The target was an AcrR family transcriptional regulator.

Target sequence: MADAPQATTVRGPRKDQARNRRRLLDAAREAFKDQGPDAGIDGIARRAGVGATTFYRHFPTKDDLVDVLLDELSEGSREAAEHAAGITDGWTAFRTVFTRGCVPHEEDLALFDILCRTSARAAERGRRVTVELIGPVVERARSEGMLRGDATVEDIAAFMRMADSAASAGQRRRAHDVLLAGLRSRGGAADA

Starting binder sequence: MSDSSDILNSFRRRYLWLDFLIDAYRDSDSDPERRQAALNALKYLFRAFGGISDEETIAILDS

Modelled complex:
């Protein structure tokens, strides 16, 4: 039957720590996609072709692994938020970051949500990632009078995650339309 | 142990702009896809911040 250990054991250096770490991260992504928030350390280690002891050497807890995955998934969105600083209209800058979402690739939105549901620590990290991502464009749009003043950055970040949890791209776009209409300052509307 | 009016009023007081979502859901003349998107956003909010099931959310909104 499956002899994955043979492929693993005969591949050059036995103790390549960086290689094992990458294999664990890749295996974890797949395990969480397949099994949801309850994917376990033993299954992840088995999928990566390493022992549980090797897992703990790289990631002392499941939460340590999830922290790294959340950061990796959001990296492209952080880059996009930095580029939004070059957009001359504050509403357009805000909308661009808001609709981009917590992760740059739509297919990874479900994974981000799953990871946030693995523990209270993961949920808090997901919240912080989102707040840090949207905060500058929110403050800018607010200072330019484009965004309603009674919604906090934390509220807006939560609504961005709500849109990102939509079941399809079409539903996500509709969620964006509804939420953005509600967040727009009345002073920014034509004919106001 | 929940009262639908109390739950809805609590959310509406804390998030005044949420009435936009409720209005979008309840507007029978609105685009059906926008109504569904509003409902999906409300279900997410009630679950995430209130621990309220989708079935209970619909009951609250339709009451």
């Amino acid at each position: 039957m499956a002899d994955a250990p043979q492929a693993t054991t005969v591949r050059g250096p036995r103790k390549d720590q960086a290689r094992n770490r990458r294999r664990l991260l890749d295996a974890a992504r797949e395990a969480f996609k397949d099994q949801g928030p309850d994917a376990g350390i033993d299954g992840i280690a088995r999928r990566a072709g390493v022992g549980a002891t090797t897992f703990y050497r790289h990631f002392p807890t499941k939460d340590d692994l999830v922290d790294v995955l959340l950061d990796e998934l959001s990296e492209g969105s952080r880059e996009a938020a930095e580029h939004a600083a070059g957009i001359t209209d504050g509403w357009t800058a805000f909308r661009t970051v808001f609709t981009r979402g917590c992760v740059p690739h739509e297919e990874d939105l479900a994974l981000f949500d799953i990871l946030c549901r693995t523990s209270a620590r993961a949920a808090e990290r997901g919240r912080r990632v989102t707040v840090e991502l949207i905060g500058p464009v929110v403050e800018r749009a607010r200072s330019e009078g484009m965004l309603r003043g009674d919604a906090t950055v934390e509220d807006i970040a939560a609504f961005m995650r709500m849109a990102d949890s939509a079941a399809s791209a079409g539903q996500r776009r509709r969620a964006h339309d509804v939420l953005l209409a509600g967040l727009r300052s009345r002073g920014g509307a034509a004919d106001a | 142990m929940s009262d639908s009016s109390d739950i809805l009023n609590s959310f509406r007081r804390r998030y005044l702009w949420l009435d936009f979502l409720i209005d979008a859901y309840r507007d029978s003349d609105s685009d059906p896809e926008r109504r569904q998107a509003a409902l999906n956003a409300l279900k997410y909010l009630f679950r995430a911040f209130g621990g309220i099931s989708d079935e209970e959310t619909i009951a609250i909104l339709d009451s």

Every structure and binding outcome here was predicted by computation, and none was measured in an experiment.

The first step changed Phe20 to Pro in the binder's second helix. The starting design had no reliable placement on the target, so Phe20 had no contacts to assign. The model expected binding to fall, and the start remained the parent sequence. The variant could not be placed either, but proline lacks a backbone amide hydrogen and probably disturbed the helix.

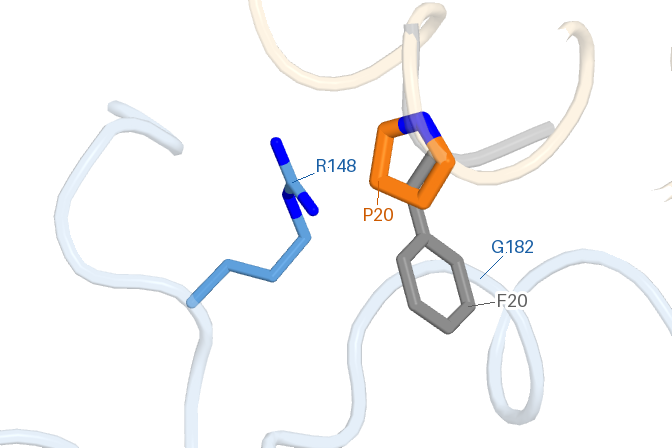
Phe20 to Pro near target Arg148 and Gly182, with the old binder laid onto the new pose, the old side chain gray, the new one orange and target residues blue. Dashes in these pictures mark polar contacts in a single prediction; the text counts only contacts that most of the models share.

Step two combined Ala41 to Leu with Phe49 to His, both in the third helix and both without defined contacts beforehand. Predicted affinity stood above that of the parent sequence, and both substitutions were carried forward. The binder now took a definite position, with Leu41 against target Met162 and Leu179, while His49 made no consistent contact. A larger aliphatic side chain reaching a hydrophobic patch was a plausible explanation, although the two effects were not separated.

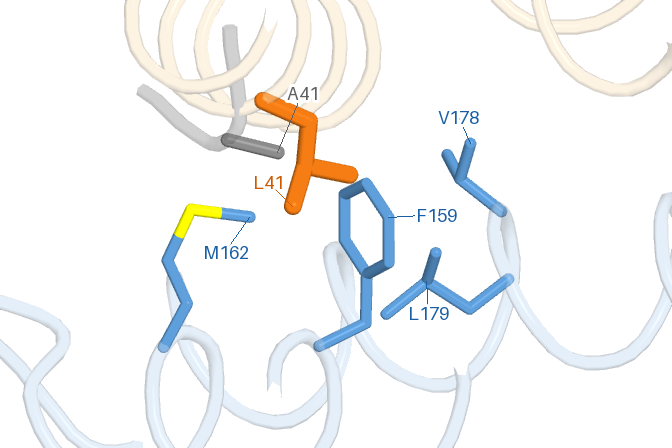
Ala41 to Leu, with target Phe159, Met162, Val178 and Leu179.

Next came Leu21 to Phe and Asp31 to Lys. Leu21, in the second helix, grazed target Val178, and Asp31, in a loop, formed a salt bridge with target Arg174. With these in place, modelled binding was far weaker than for the parent sequence. The binder no longer docked convincingly. Lysine may have been repelled by the arginine, or the phenyl ring may have been too bulky.

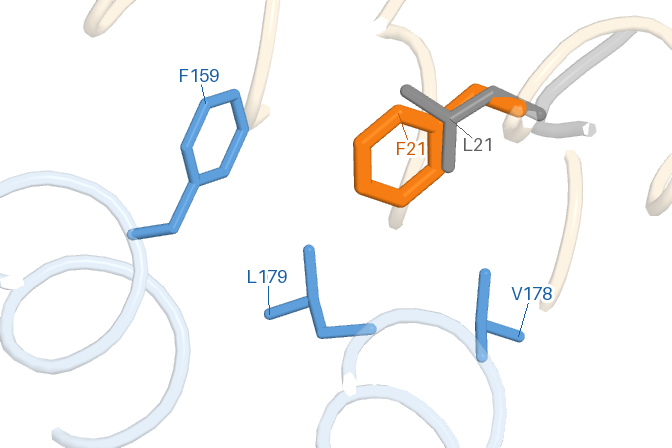
Leu21 to Phe, laid onto the earlier design's pose, with target Phe159, Val178 and Leu179.

Step four changed Tyr44 to His and His49 to Tyr in the third helix. Tyr44 lay against target Met162, whereas His49 had no regular partner on the target. The pair was expected to improve binding greatly and entered the parent sequence. His44 still lay against Met162 and Tyr49 found no lasting contact, so the contacts did not explain the gain.

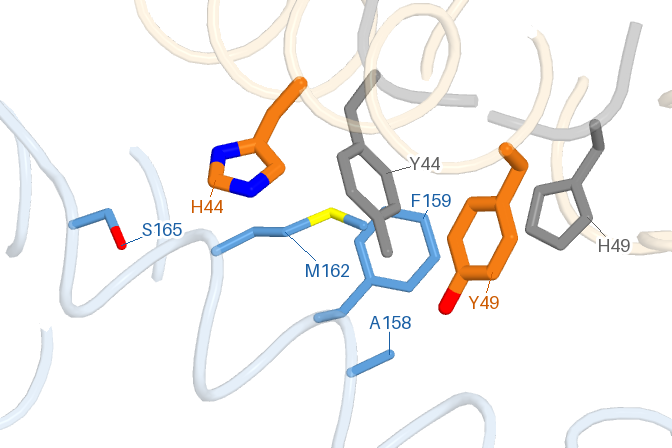
Tyr44 to His and His49 to Tyr, with target Ala158, Phe159, Met162 and Ser165.

Tyr15 to Arg then replaced a loop residue that only brushed target Asp155. The model expected binding to hold about steady, and the parent sequence was retained. Despite its complementary charge, Arg15 made no persistent contact with the target. Elsewhere, binder Trp17 met target Leu183 and binder Leu41 met target Val178, without evident net benefit.

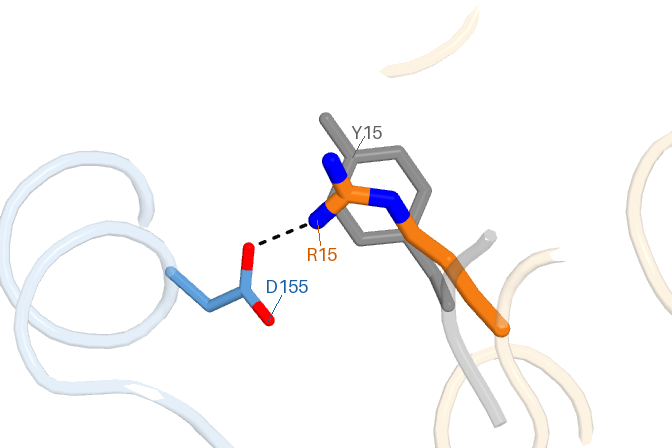
Tyr15 to Arg, with target Asp155.

Step six, Leu16 to Pro, altered the neighbouring loop residue, which lightly touched target Asp150. Computed affinity stood far above that of the parent sequence, and the proline was kept. Pro16 packed against Asp150, and binder Leu41 gained target Val178, while binder Leu21 lost its packing with target Phe159. Proline restricts the backbone, and just ahead of the second helix it may have held the loop in a shape suited to the target.

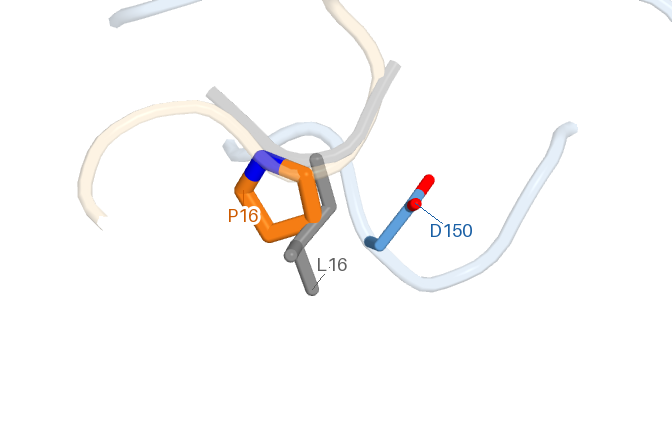
Leu16 to Pro, with target Asp150.

The following step paired Pro16 to Asn with Glu33 to Trp. Pro16 rested on target Asp150, and Glu33, in the third helix, lay along target Arg174 and formed a salt bridge with it. With both substitutions, predicted binding was much weaker than for the parent sequence, and no dependable arrangement of the complex emerged. A looser loop, the lost charge pair or the bulk of the indole could each have contributed.

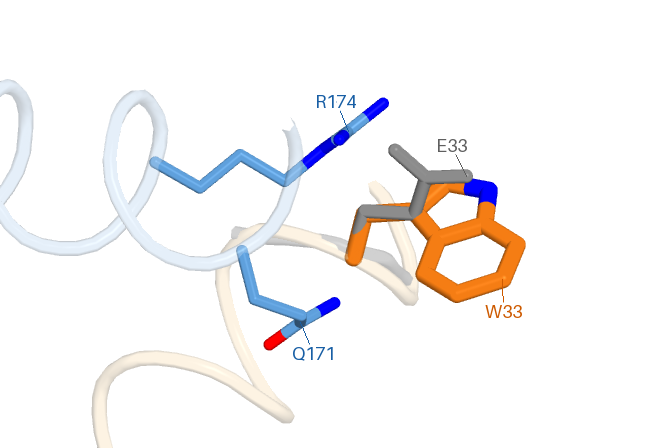
Glu33 to Trp, with target Gln171 and Arg174.

Step eight made Phe20 to Leu and His44 to Trp. Phe20 sat against target Phe159, Leu179 and Gly182, and His44 against target Met162. The combination was expected to weaken binding severely. The model could not settle on a placement, leaving no new contacts to inspect. Leucine may have filled the ring's space poorly, and tryptophan may have crowded the methionine.

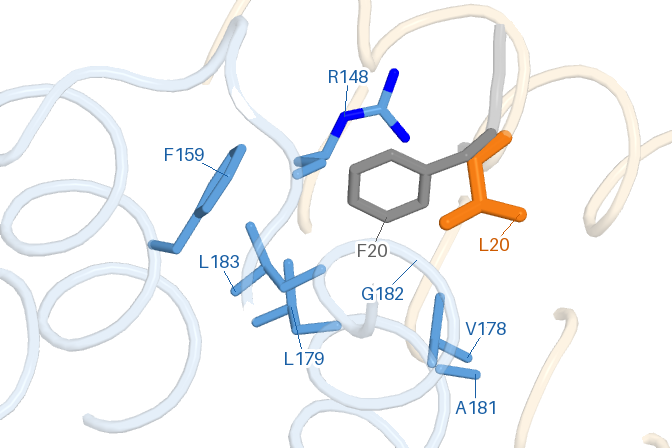
Phe20 to Leu, laid onto the earlier design's pose, with target residues including Phe159, Leu179 and Gly182.

Leu45 to Asp changed a third-helix residue that just reached target Met162. Here the model expected binding to fall sharply. Asp45 packed against Met162, and binder Pro16 lost its contact with target Asp150. A carboxylate is costly to strip of water beside a nonpolar side chain, and aspartate also favors helices less than leucine does, so the closer contact was probably an unfavorable one.

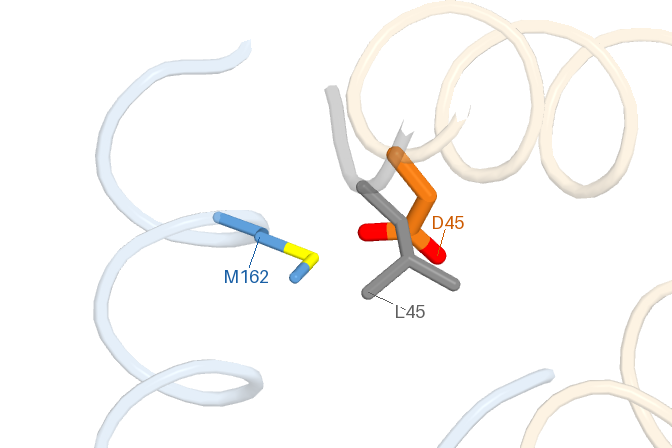
Leu45 to Asp, with target Met162.

Step ten joined Pro16 to Asn with Arg34 to Leu. The proline contacted target Asp150, and Arg34, in the third helix, leaned on target Val178. Predicted affinity afterwards stood below that of the parent sequence. Asn16 kept the Asp150 contact, Leu34 touched target Arg174 as well as Val178, and binder Phe20 also reached Val178. The added packing did not account for the decline, which might have reflected a more flexible loop or the loss of the arginine.

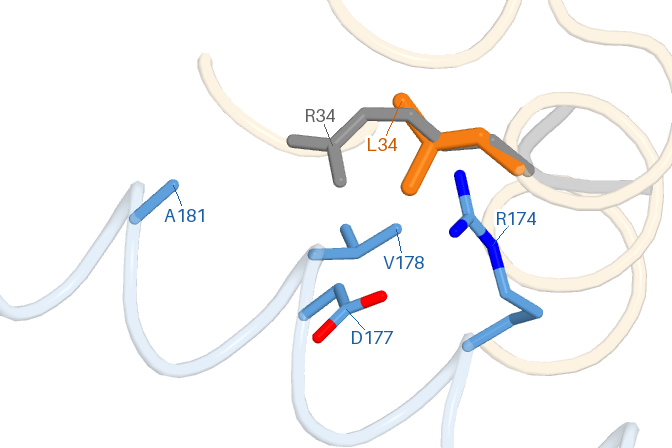
Arg34 to Leu, with target Arg174, Asp177, Val178 and Ala181.

Ala38 to Val enlarged a third-helix side chain that skimmed target Val178. With valine in place, modelled binding was about the same as for the parent sequence, and it was not adopted. Val38 packed against Val178, binder Glu33 gained hydrogen bonds to target Gln171, and binder Gln36 also met Gln171. However, Glu33 lost its salt bridge to target Arg174 and binder Leu41 lost Val178, so the gains and losses may have cancelled.

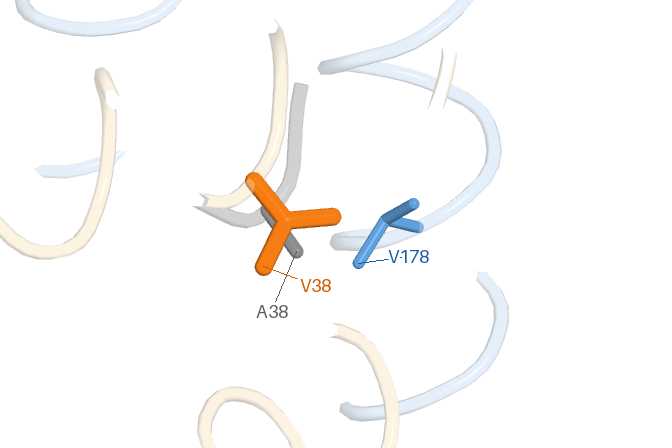
Ala38 to Val, with target Val178.

Step twelve combined Phe20 to Leu with Leu41 to Ile. Phe20 covered target Phe159, Leu179 and Gly182, while Leu41 nestled among target Met162, Ala175, Val178 and Leu179. These substitutions were expected to weaken binding greatly. Leu20 now touched target Arg148 and Gly182, and Ile41 touched Phe159 and Leu179. Both positions stayed hydrophobic, which suggested that shape mattered. Isoleucine branches closer to the backbone than leucine and may have fitted less well, though its share of the loss was unknown.

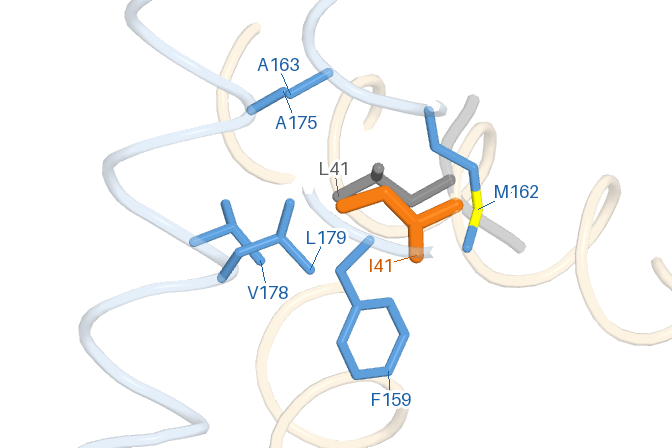
Leu41 to Ile, with target residues including Phe159, Met162, Ala175, Val178 and Leu179.

Tyr15 to Phe and Phe20 to Ser followed. Tyr15 made only glancing contact with target Asp155, and Phe20 occupied its site on target Phe159, Leu179 and Gly182. The model expected binding roughly to hold, so the parent sequence stayed unchanged. Ser20 merely grazed target Val178 and Gly182, but Phe15 packed against Asp155 and Phe159, and binder Arg14 formed a salt bridge with Asp155. Binder Trp17 left target Asp150 and Asp155 for Leu179 and Leu183. This rearrangement of aromatic rings may have compensated for the missing Phe20.

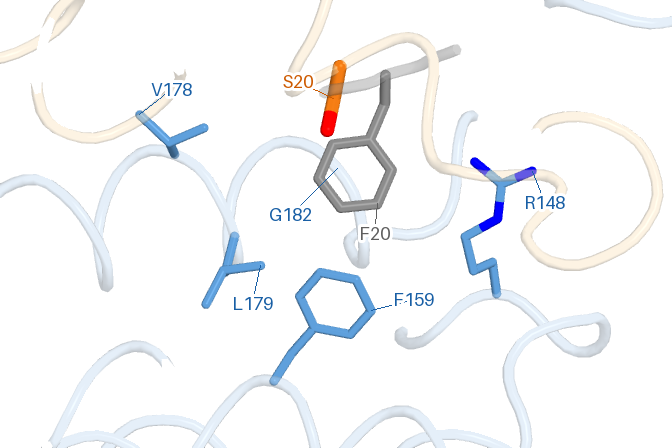
Phe20 to Ser, with target Arg148, Phe159, Val178, Leu179 and Gly182.

Step fourteen introduced Tyr15 to Lys and Ala38 to Lys, where the old residues lightly touched target Asp155 and Val178, respectively. Computed affinity stood below that of the parent sequence. Lys15 formed a salt bridge with Asp155, and Lys38 lay on Val178. Binder Trp17 and Glu33 gained hydrogen bonds to target Asp150 and Gln171, respectively, but binder Pro16 left Asp150 and Glu33 lost its salt bridge with target Arg174. Those losses, or a charge beside the nonpolar valine, may have outweighed the new polar contacts.

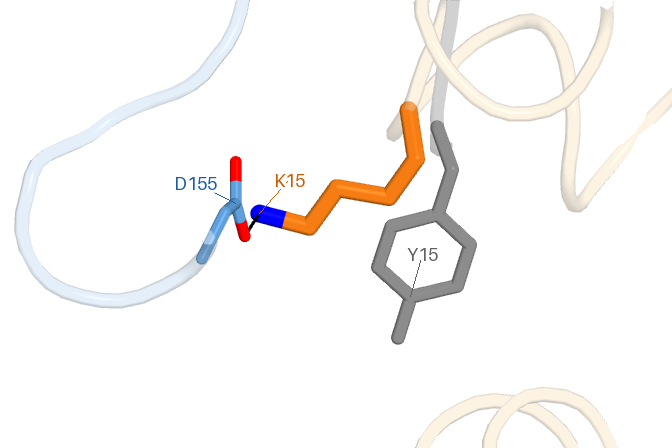
Tyr15 to Lys, with target Asp155.

The next pair was Leu21 to Tyr and Leu45 to Arg. Leu21 brushed target Val178 and Leu179, and Leu45 brushed target Met162. With both in place, predicted binding was far weaker than for the parent sequence, and the binder had no trustworthy position. Although these leucines scarcely reached the target, they may have supported the binder's own helix packing in a way that larger, more polar side chains could not.

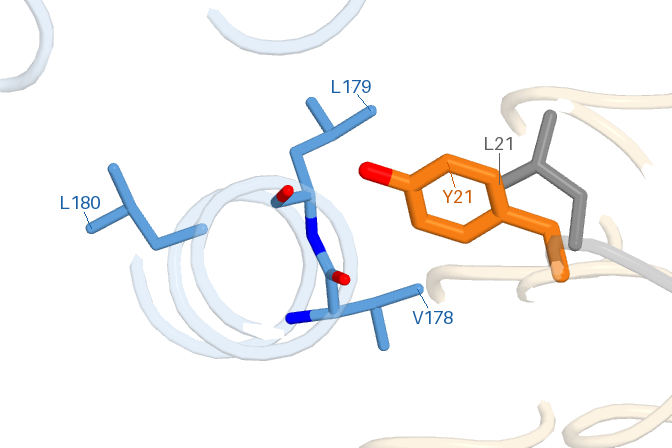
Leu21 to Tyr, laid onto the earlier design's pose, with target Val178, Leu179 and Leu180.

Step sixteen changed Glu33 to Asp and His44 to Tyr. Glu33 was salt-bridged to target Arg174, and His44 rested on target Met162. The pair was expected to leave binding about as it was, and neither was retained. Asp33 still touched Arg174 but made no salt bridge, perhaps because it was shorter, and Tyr44 kept the Met162 contact. The bridge thus seemed dispensable in this setting, and the tolerance of tyrosine cautioned against crediting His44 alone for step four.

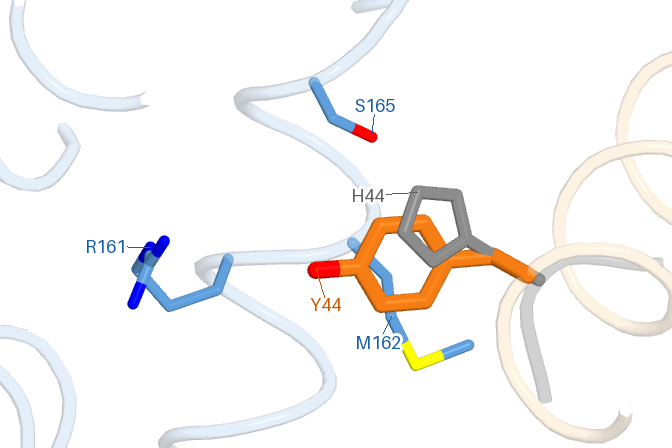
His44 to Tyr, with target Arg161, Met162 and Ser165.

Trp17 to Lys replaced a second-helix residue that spread across target Arg148, Asp150, Ala151, Asp155 and Phe159 and hydrogen-bonded to Asp155. The model expected binding to fall. Lys17 touched Asp150 and Asp155 and formed a salt bridge with the latter, but the remaining packing disappeared, as did the contact of binder Pro16 with Asp150. A charge pair apparently could not replace the broad surface of the indole.

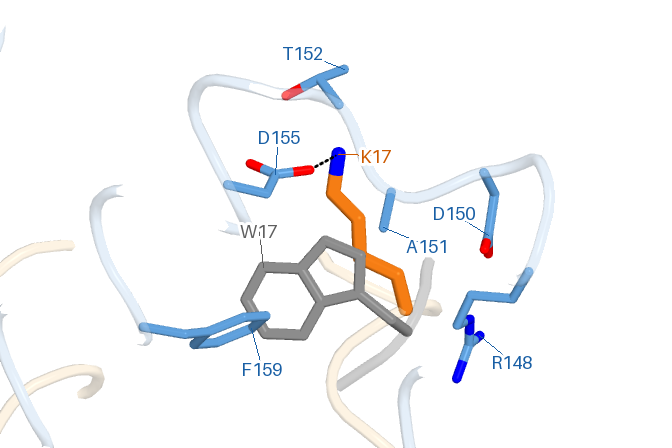
Trp17 to Lys, with target Arg148, Asp150, Ala151, Thr152, Asp155 and Phe159.

Step eighteen coupled Trp17 to Asn with Ala59 to Val. Trp17 had the same broad footprint around target Asp155, while Ala59, in the fourth helix, had no stable contact with the target. Predicted affinity stood far below that of the parent sequence. Asn17 hydrogen-bonded to Asp155 and touched target Phe159, Val59 remained unengaged, and binder Pro16 again lost target Asp150. Reduced packing at position 17 was the likelier cause, although an effect of valine on the fold could not be excluded.

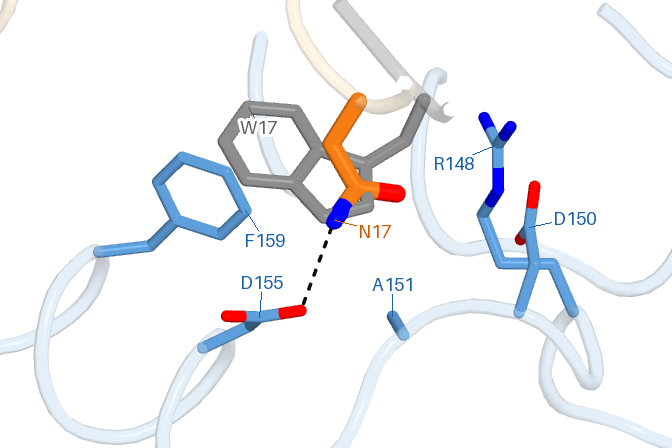
Trp17 to Asn, with target Arg148, Asp150, Ala151, Asp155 and Phe159.

The highest-ranked design was the one from step six, which differed from the start by Leu16 to Pro, Ala41 to Leu, Tyr44 to His and Phe49 to Tyr. Its interface was modelled with confidence, and its predicted binding was far stronger than that of the start.

Final binder sequence: MSDSSDILNSFRRRYPWLDFLIDAYRDSDSDPERRQAALNLLKHLFRAYGGISDEETIAILDS

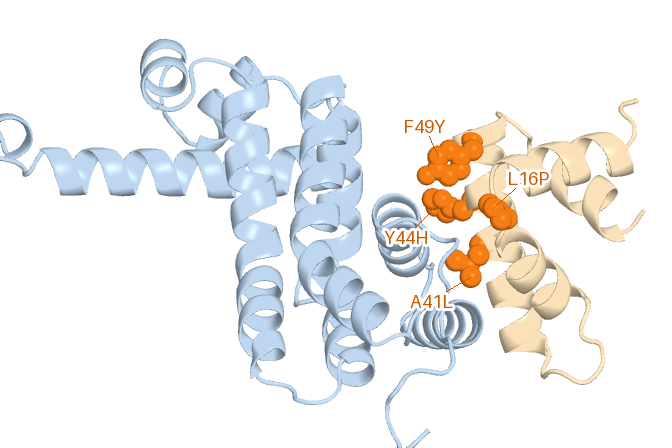
The whole final complex, with the target pale blue, the binder pale orange and the side chains that differ from the start as orange spheres.

Overall, the predictions favored a binder that covered the target's hydrophobic patch of Phe159, Met162, Val178 and Leu179 with well-fitting side chains. On the binder, this meant leucine at 41, phenylalanine at 20 and a moderate ring, histidine or tyrosine, at 44. Losing Phe20 was tolerated only alongside Phe15 and a repositioned Trp17. Around target Asp150 and Asp155, the model preferred a rigid proline at binder position 16 and a broad tryptophan at 17. Binder Glu33 and Ala37 against target Arg174, and binder Arg34 against Val178, completed the interface, with aspartate also tolerated at 33 when paired with Tyr44.

The predictions argued against proline at 20, aspartate at 45 and lysine at 17, and adding positive charge near target Asp155 brought no expected gain. Less certainly, because they came in pairs, they disfavored leucine at 20, isoleucine at 41, aromatic rings at 21, charge reversal at 31 and tryptophan at 33 or 44. Preserving close hydrophobic fit and a constrained loop generally served better in the model than adding salt bridges.